Side-chain changes in a minibinder against a DUF985 domain protein

The starting design was a 69-residue minibinder aimed at a DUF985 domain-containing protein from unclassified Alphaproteobacteria. All structures and effects described here were computed, not measured.

Target sequence: MVDELTADEIRTLLRLEPHATCGSVRITYLSAQSIAAGGLPPPFSDARPMGSALYFMVTPTAPVRLHRIRNDQLYHYYLGDPLEVLLLRSDGTTDRVVVGPNLRGGEHLQLFIPGDTFHTARVMGRRRWFLGASTEWPGVVPADVETGNVEELAAKYPSIAADLRAIAASVRHDRGSA

Starting binder sequence: SSIFKDKDPSEEVKAFYRFFMQLYKIAKRSGSEGGRKIARILLKEFLKYLKRNGYSYDEEVVKALLSER

This is the structural model for those sequences.
């Protein structure tokens, strides 16, 4: 029943909006408590909210665009098709992890993404939509987010260069642009 | 009405501005001293983001955000 929903229905029901990096999003939690400047290790130099969370939905034309955040985060599977996440590790290695419900097939209900780790993601399986959440510590502010240069990172991580380019090329701007 | 002063923002920067505004409104709507503190943190960090990316900002828009109650 839930898996029969369309992406447009999910966007309406959950009040999701286009996001800079993560498909369509609704911020579901932003702590009103803060950690004072000096309370967090580098690279944090100023105060931050204690935590934040959001719903996010990925479709074939609205992937998770190549980026990193300073904050530690978890991706969580809720509904729909699985999400393939490509992680570009600081030691030069890469990982492919599938966030999804098929536990017997090695999919994960949660994925930890350490702070400052470039990543990108696309929906798999039936390629309808992935619905999940990101939880972040400390809470994310826009200054914590860095978009990745696709060609620069493809040169540094050649084994996934074709995947990075394919995900970047999949982006469409037909949802309310103009 | 735009926070951007001297040049038109890229689509990416517009998306980050919308993200900032969403967070800012959530913090302000809490109605608490903690929420107002978070709102000030968000604004400070967004202005740093703009400067780092080569954008100047409209001081009157910033003053309007700070004067909301």
């Amino acid at each position: 029943m839930v898996d029969e929903l369309t992406a447009d229905e999910i966007r309406t029901l959950l009040r999701l909006e286009p996001h800079a990096t993560c498909g369509s999003v609704r911020i579901t939690y932003l702590s009103a408590q803060s950690i004072a400047a000096g309370g967090l290790p580098p690279p944090f130099s100023d105060a931050r909210p204690m935590g934040s969370a959001l719903y996010f939905m990925v479709t074939p034309t609205a992937p998770v665009r190549l980026h990193r955040i300073r904050n530690d985060q978890l991706y969580h599977y809720y509904l729909g098709d699985p999400l393939e996440v490509l992680l570009l590790r600081s030691d030069g290695t890469t990982d492919r992890v599938v966030v999804g419900p098929n536990l017997r097939g090695g999919e994960h209900l949660q994925l930890f993404i350490p702070g400052d780790t470039f990543h990108t993601a696309r929906v798999m399986g039936r390629r309808r939509w992935f619905l999940g959440a990101s939880t972040e510590w400390p809470g994310v502010v826009p200054a914590d987010v860095e978009t990745g240069n696709v060609e620069e990172l493809a040169a540094k991580y050649p084994s996934i260069a074709a995947d990075l380019r394919a995900i970047a090329a999949s982006v469409r701007h037909d949802r309310g642009s103009a | 009405s735009s926070i951007f002063k001297d040049k038109d923002p890229s689509e990416e920067v517009k998306a980050f501005y919308r993200f900032f505004m969403q967070l800012y409104k959530i913090a302000k709507r809490s109605g608490s001293e903690g929420g107002r503190k978070i709102a000030r943190i968000l604004l400070k960090e967004f202005l740093k983001y703009l400067k780092r990316n080569g954008y100047s900002y409209d001081e009157e828009v910033v003053k309007a955000l700070l004067s909301e109650r």

The binder lay against the target with two helices. On the first, Glu12 hydrogen-bonded to target Thr147, while Ala15, Phe16, Phe19, Leu23 and Ile26 covered a largely nonpolar surface that included target Ala20, Ile27, Leu30, Pro142 and Val145. On the second, Ile38, Ile41, Leu42 and Phe46 packed along target Ala32, Pro49, Ala47, Val141 and Pro142, and Glu45 and Lys48 formed salt bridges with target Arg48 and Asp46, respectively. Each step changed the binder and was compared with the current lead, the best design up to then.

The first step was Ile38Val, in the second helix, where isoleucine packed on target Leu30, Ala32, Ser34 and Pro49. Carrying Ile38Val, the binder was predicted to bind better than the starting design. Valine let go of the polar Ser34 and kept the nonpolar partners, so the shorter branched side chain probably fitted this spot more comfortably. It became the current lead.

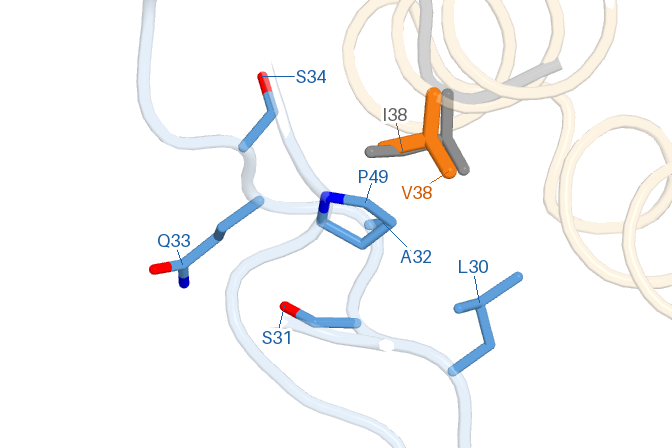
Ile38Val near target Leu30, Ala32, Ser34 and Pro49, with the old side chain gray, the new one orange and target residues blue. In every panel, a dashed line is a polar contact in that particular model; only those that persist from model to model count as bonds in the text.

Leu23Met + Glu45Ser came next. Leu23 rested on target Ile27 and Leu30; Glu45 touched target Val141 and paired with Arg48, but lay near the like-charged Asp46. The variant's predicted affinity increased. Met23 additionally reached target Pro142, while Ser45 kept Val141 and traded the salt bridge for a hydrogen bond to the backbone of target Ala143. Binder Phe19 shifted from Pro142 toward target His19, Val25 and Leu54. Methionine's flexible reach and relief of charge repulsion may each have helped. Both changes were carried forward.

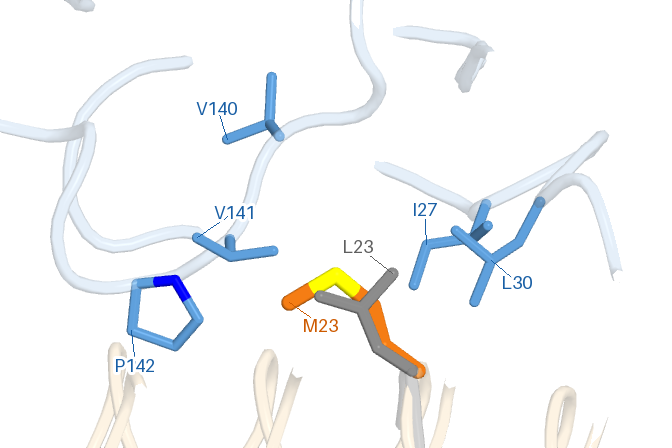
Leu23Met near target Ile27, Leu30, Val141 and Pro142.

Ala15Asn + Ala27Met replaced two first-helix alanines, one against target Ala20 and the other grazing target Leu30. Interaction with the target was predicted to be essentially unaffected. Asn15 moved to target Pro18 and His19, and Met27 packed on target Leu30 and Ala32, but binder Met23 lost Pro142 and Ile26 lost target Ile27. Gains and losses may have cancelled, and the current lead stood.

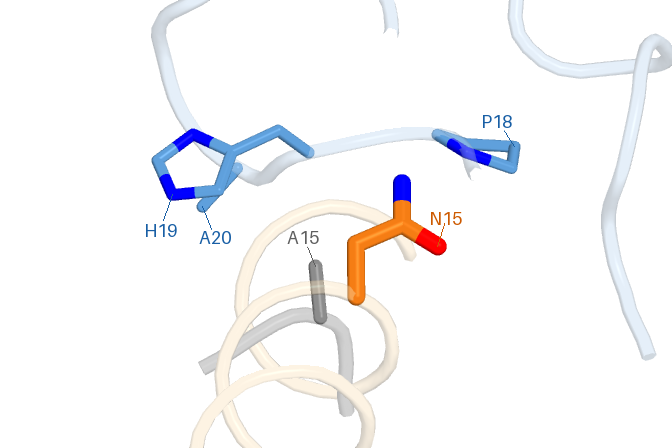
Ala15Asn near target Pro18, His19 and Ala20.

Met23Trp put a large ring where methionine touched target Ile27, Leu30 and Pro142. The variant's affinity was estimated to be far lower than that of the current lead. Tryptophan retained Ile27 and Leu30 but met the polar Ser52 instead of Pro142. A site that accepted leucine and methionine probably lacked room for a rigid indole, and the change was dropped.

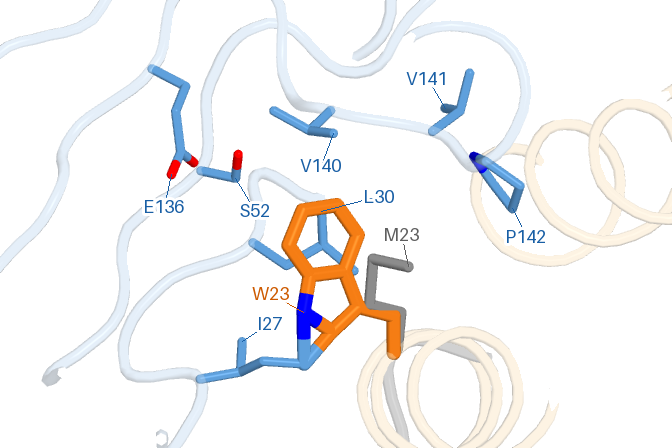
Met23Trp near target Ile27, Leu30, Ser52 and Pro142.

In Arg18Gly + Phe19Tyr, the original arginine only brushed target Pro18, while the phenylalanine packed on target His19, Val25, Ile27 and Leu54. After these changes, the binder showed parity in predicted affinity with the current lead. Gly18 had no steady contact, and Tyr19 kept all but Val25. The arginine apparently contributed little and the added hydroxyl seemed tolerated, but neither change was kept.

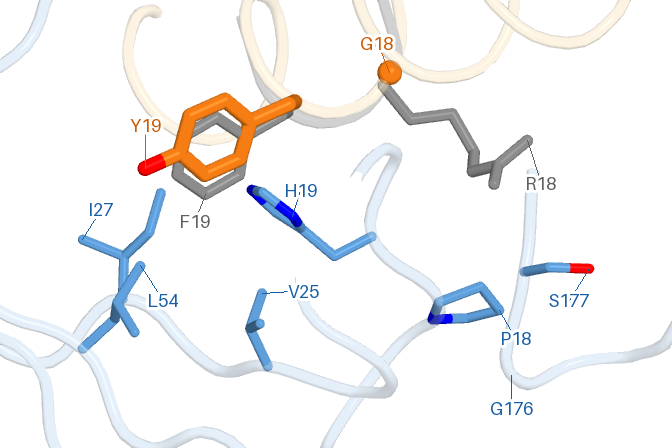
Arg18Gly + Phe19Tyr near target Pro18, His19, Val25, Ile27 and Leu54.

Arg18Tyr + Lys48Tyr replaced that same peripheral arginine and the lysine paired with target Asp46. Carrying both, the binder was impaired in modelled binding. Tyr18 packed on target Glu17, while Tyr48 made only glancing contact with target Ala143. Loss of the salt bridge was a plausible cause, though the changes were not tested apart. The pair was set aside.

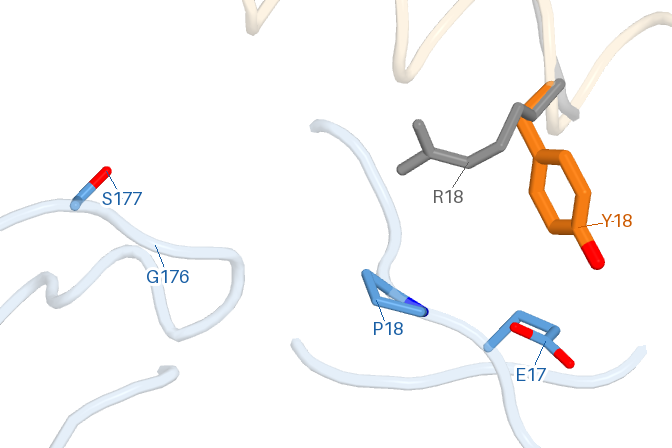
Arg18Tyr near target Glu17 and Pro18.

Arg18Leu + Ile41Leu again altered the residue beside target Pro18, along with the isoleucine resting on target Ala47. Predicted affinity decreased sharply. Leu18 found no steady partner, whereas Leu41 spread onto target Arg48 and Pro49 as well as Ala47. Binder Gln22 gained target Ile27, and Ile26 lost Leu30. These contacts did not explain so large a fall, though leucine's different branching may have disturbed how the second helix sat. Neither change was retained.

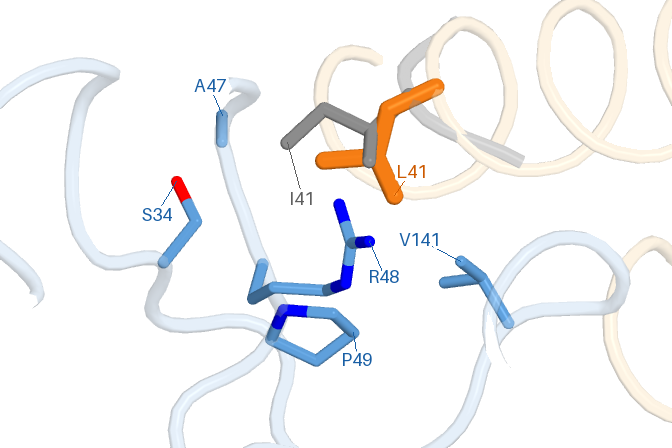
Ile41Leu near target Ala47, Arg48 and Pro49.

Ala15Asn + Arg52Met changed the alanine on target Ala20 and a second-helix arginine that hydrogen-bonded to the backbone of target Ala143 and Val145, despite lying near target Arg70. Under this variant, interaction was predicted to be strongly disfavoured. Asn15 touched target Pro18, His19 and Ala20, but Met52 made no lasting contact. Since Asn15 had been tolerated in another pair, suspicion fell on methionine, whose side chain cannot donate those hydrogen bonds. The current lead stayed.

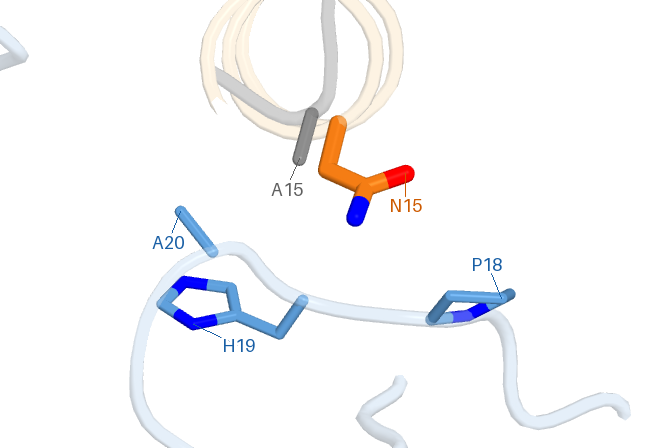
Ala15Asn beside target Pro18, His19 and Ala20.

Ala15Val + Leu42Lys altered the residues packed on target Ala20 and Val141, respectively. Affinity was estimated to be far below that of the current lead. The binder could not be placed with confidence, so no new contacts could be read. A charge against the nonpolar Val141 could have been costly, as could a branched residue in alanine's place. Both were discarded.

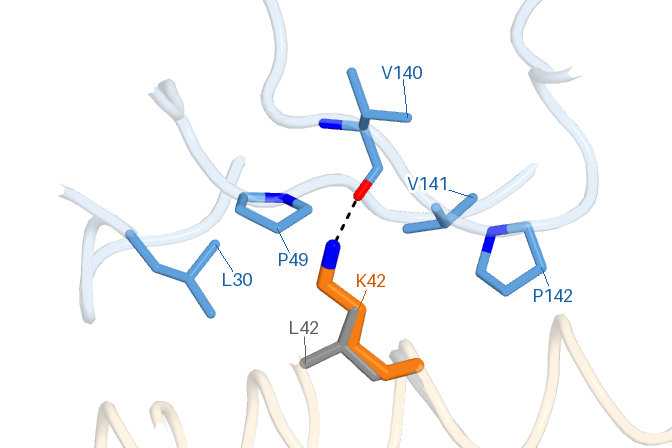
Leu42Lys near target Leu30, Val140, Val141 and Pro142.

Ile41Phe, made alone, enlarged the residue lying on target Ala47. The binder then showed a large loss in predicted affinity. The ring still touched only Ala47, while binder Ile26 lost target Leu30, Val38 lost Pro49, and Arg52 lost its hydrogen bond to Val145. The ring probably nudged the binder out of position. Taken with the leucine variant, this suggested a site sensitive to shape, and Ile41 remained.

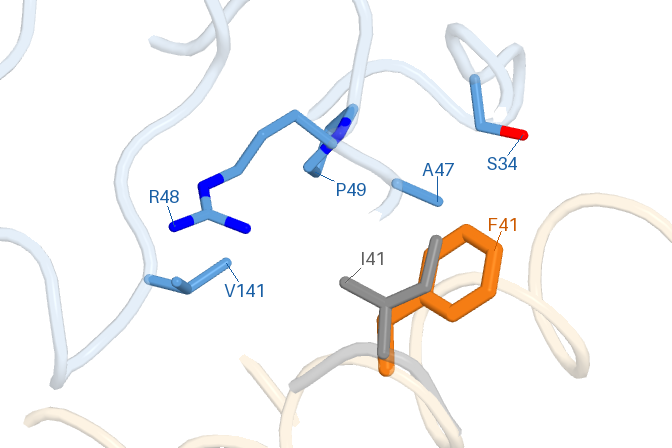
Ile41Phe near target Ala47, Arg48, Pro49 and Val141.

Phe19Trp + Ala27Met changed the ring on target His19, Val25, Ile27 and Leu54, and the alanine at the edge of target Leu30. With both, the binder was improved in predicted binding. Trp19 kept His19 and Ile27 and exchanged its other partners for target Val140, Val141, Pro142 and Val145. Met27 covered target Leu30 and Ala32, while binder Ile26 and Val38 left Leu30. The broad indole probably helped by spanning neighbouring nonpolar patches, although its share was not separated from methionine's. This became the current lead.

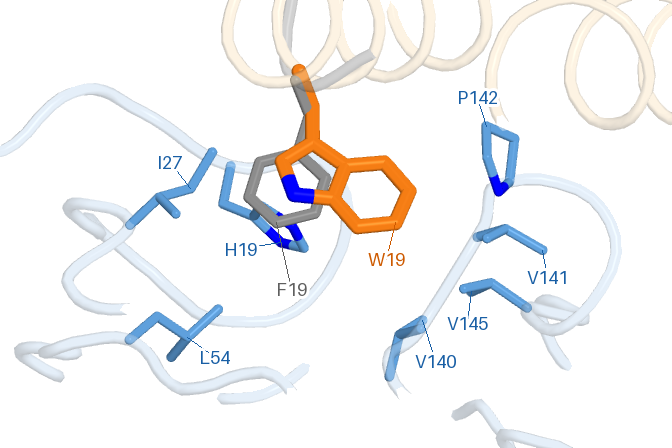
Phe19Trp near target His19, Ile27, Val140, Val141, Pro142 and Val145.

Leu43Ile changed a second-helix residue with no steady target contact. Predicted affinity was maintained. Isoleucine also stayed clear of the target, as might be expected for a conservative swap outside the interface. It was not adopted.

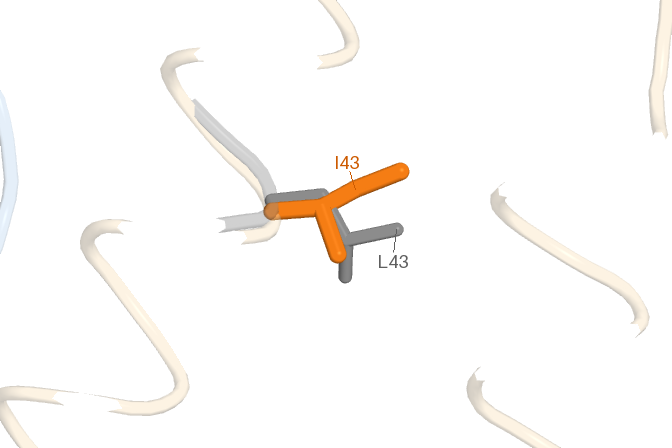
Leu43Ile, with no target residue close enough to be drawn.

Leu42Thr placed a smaller, more polar residue where leucine packed on target Val141. Modelled interaction with the target was about the same. Threonine only skimmed Val141 and Pro142; binder Val38 regained target Leu30, while Phe20 lost Pro142 and Met23 lost Ile27. Tight packing at position 42 thus seemed dispensable, at least with an uncharged replacement. The current lead was kept.

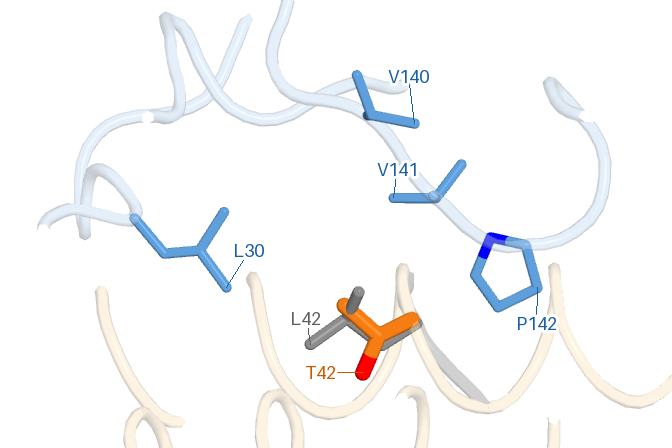
Leu42Thr near target Leu30, Val141 and Pro142.

Ala15Asn + Trp19Tyr replaced the alanine on target Ala20 and the tryptophan stretching from target His19 and Ile27 to Val140, Val141, Pro142 and Val145. Affinity was estimated to be lower than the current lead's. Asn15 touched only target His19, and Tyr19 held His19, Val25 and Ile27. The smaller ring's withdrawal from the patch around Pro142 was the likeliest cause, and the pair was dropped.

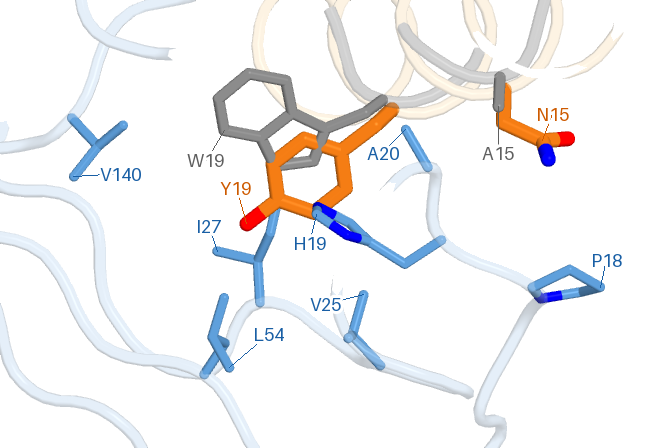
Ala15Asn + Trp19Tyr near target Pro18, His19, Ala20, Val25 and Ile27.

Lys5Glu + Trp19Tyr combined the same replacement of that wide-reaching tryptophan with a charge reversal in a binder loop that had no steady hold on the target. The binder showed a loss in predicted affinity. Glu5 made no stable contact either, Tyr19 again sat on target His19, Val25 and Ile27, and binder Met23 lost Pro142. The repeated pattern strengthened the case for tryptophan, which stayed.

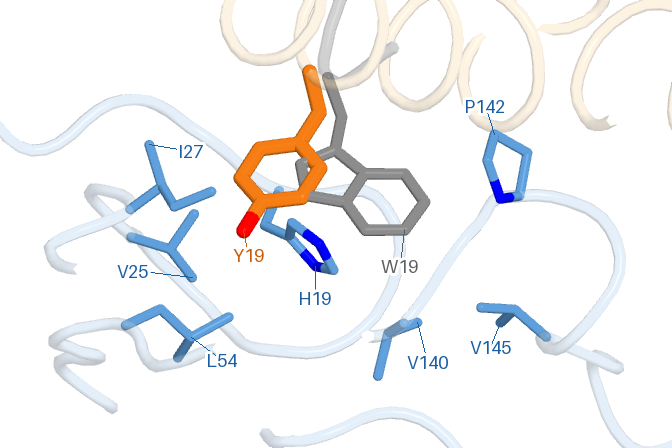
Trp19Tyr near target His19, Val25, Ile27, Pro142 and Val145.

Gly34Trp added bulk to the second helix where glycine was just within reach of target Ala32. Carrying it, the binder was impaired in computed binding. Tryptophan packed on Ala32 but found no other partner. That small gain may not have paid for crowding or for leaving much of the ring exposed, and Gly34 was retained.

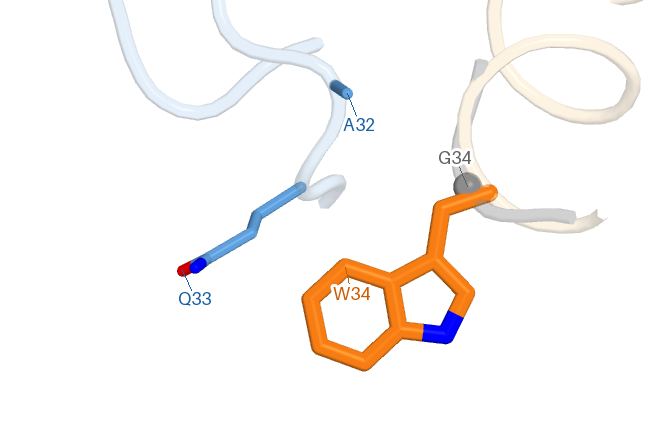
Gly34Trp near target Ala32 and Gln33.

Phe16Met + Trp19Tyr changed the phenylalanine on target Ala20 and Val145 together with the tryptophan linking target His19 and Ile27 to the Pro142 patch. Predicted affinity held about level. Tyr19 touched only His19 and Ile27, but Met16 packed on target Pro142 and Val145, and binder Glu11 reached target His173. Methionine may have covered part of the surface that tryptophan vacated, which would explain why tyrosine was tolerated here. The current lead was unchanged.

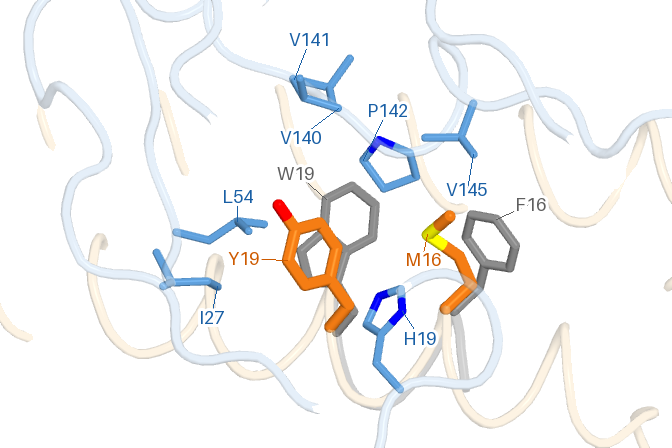
Phe16Met + Trp19Tyr near target His19, Ile27, Pro142 and Val145.

Ala15Asn + Phe16Met altered adjacent residues that both touched target Ala20, with Phe16 also on Val145. Interaction was predicted to be largely unaffected. Asn15 added target Pro18 and His19 and Met16 added Pro142, while binder Trp19 lost Val145. With tryptophan present, methionine seemed to redistribute packing more than add to it. Neither change was carried forward.

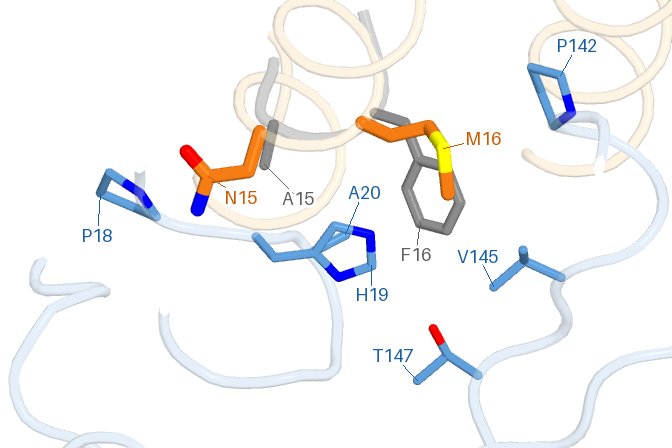
Ala15Asn + Phe16Met near target Pro18, His19, Ala20, Pro142 and Val145.

The best design overall carried Phe19Trp + Leu23Met + Ala27Met + Ile38Val + Glu45Ser. It was predicted to bind far better than the starting design, with a confidently modelled interface.

Final binder sequence: SSIFKDKDPSEEVKAFYRWFMQMYKIMKRSGSEGGRKVARILLKSFLKYLKRNGYSYDEEVVKALLSER

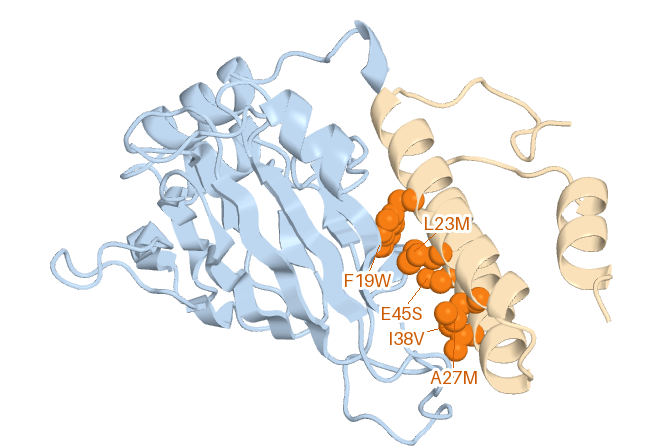
The whole final complex, with the target pale blue, the binder pale orange and side chains that differ from the start as orange spheres.

For this target, the predictions favoured continuous nonpolar cover from Ile27, Leu30 and Ala32 across to Val140, Val141, Pro142 and Val145. In the binder, that meant a broad aromatic at position 19, preferably tryptophan, backed by phenylalanine or methionine at 16 and flexible methionines at 23 and 27. The second helix did best with compact branched residues, valine at 38 and isoleucine at 41. The favoured polar set was Ser45 and Arg52 against the target backbone at Ala143, Lys48 against target Asp46, and the unvaried Glu12 against target Thr147, though none was tested alone. Binder positions 42 and 43 tolerated threonine and isoleucine, respectively.

The predictions argued most directly against large rings at binder positions 23, 34 and 41. On the weaker evidence of paired changes, they also discouraged leucine at 41, a charge at 42, removal of Lys48 or Arg52, and a smaller ring at 19 unless a neighbour took over its packing.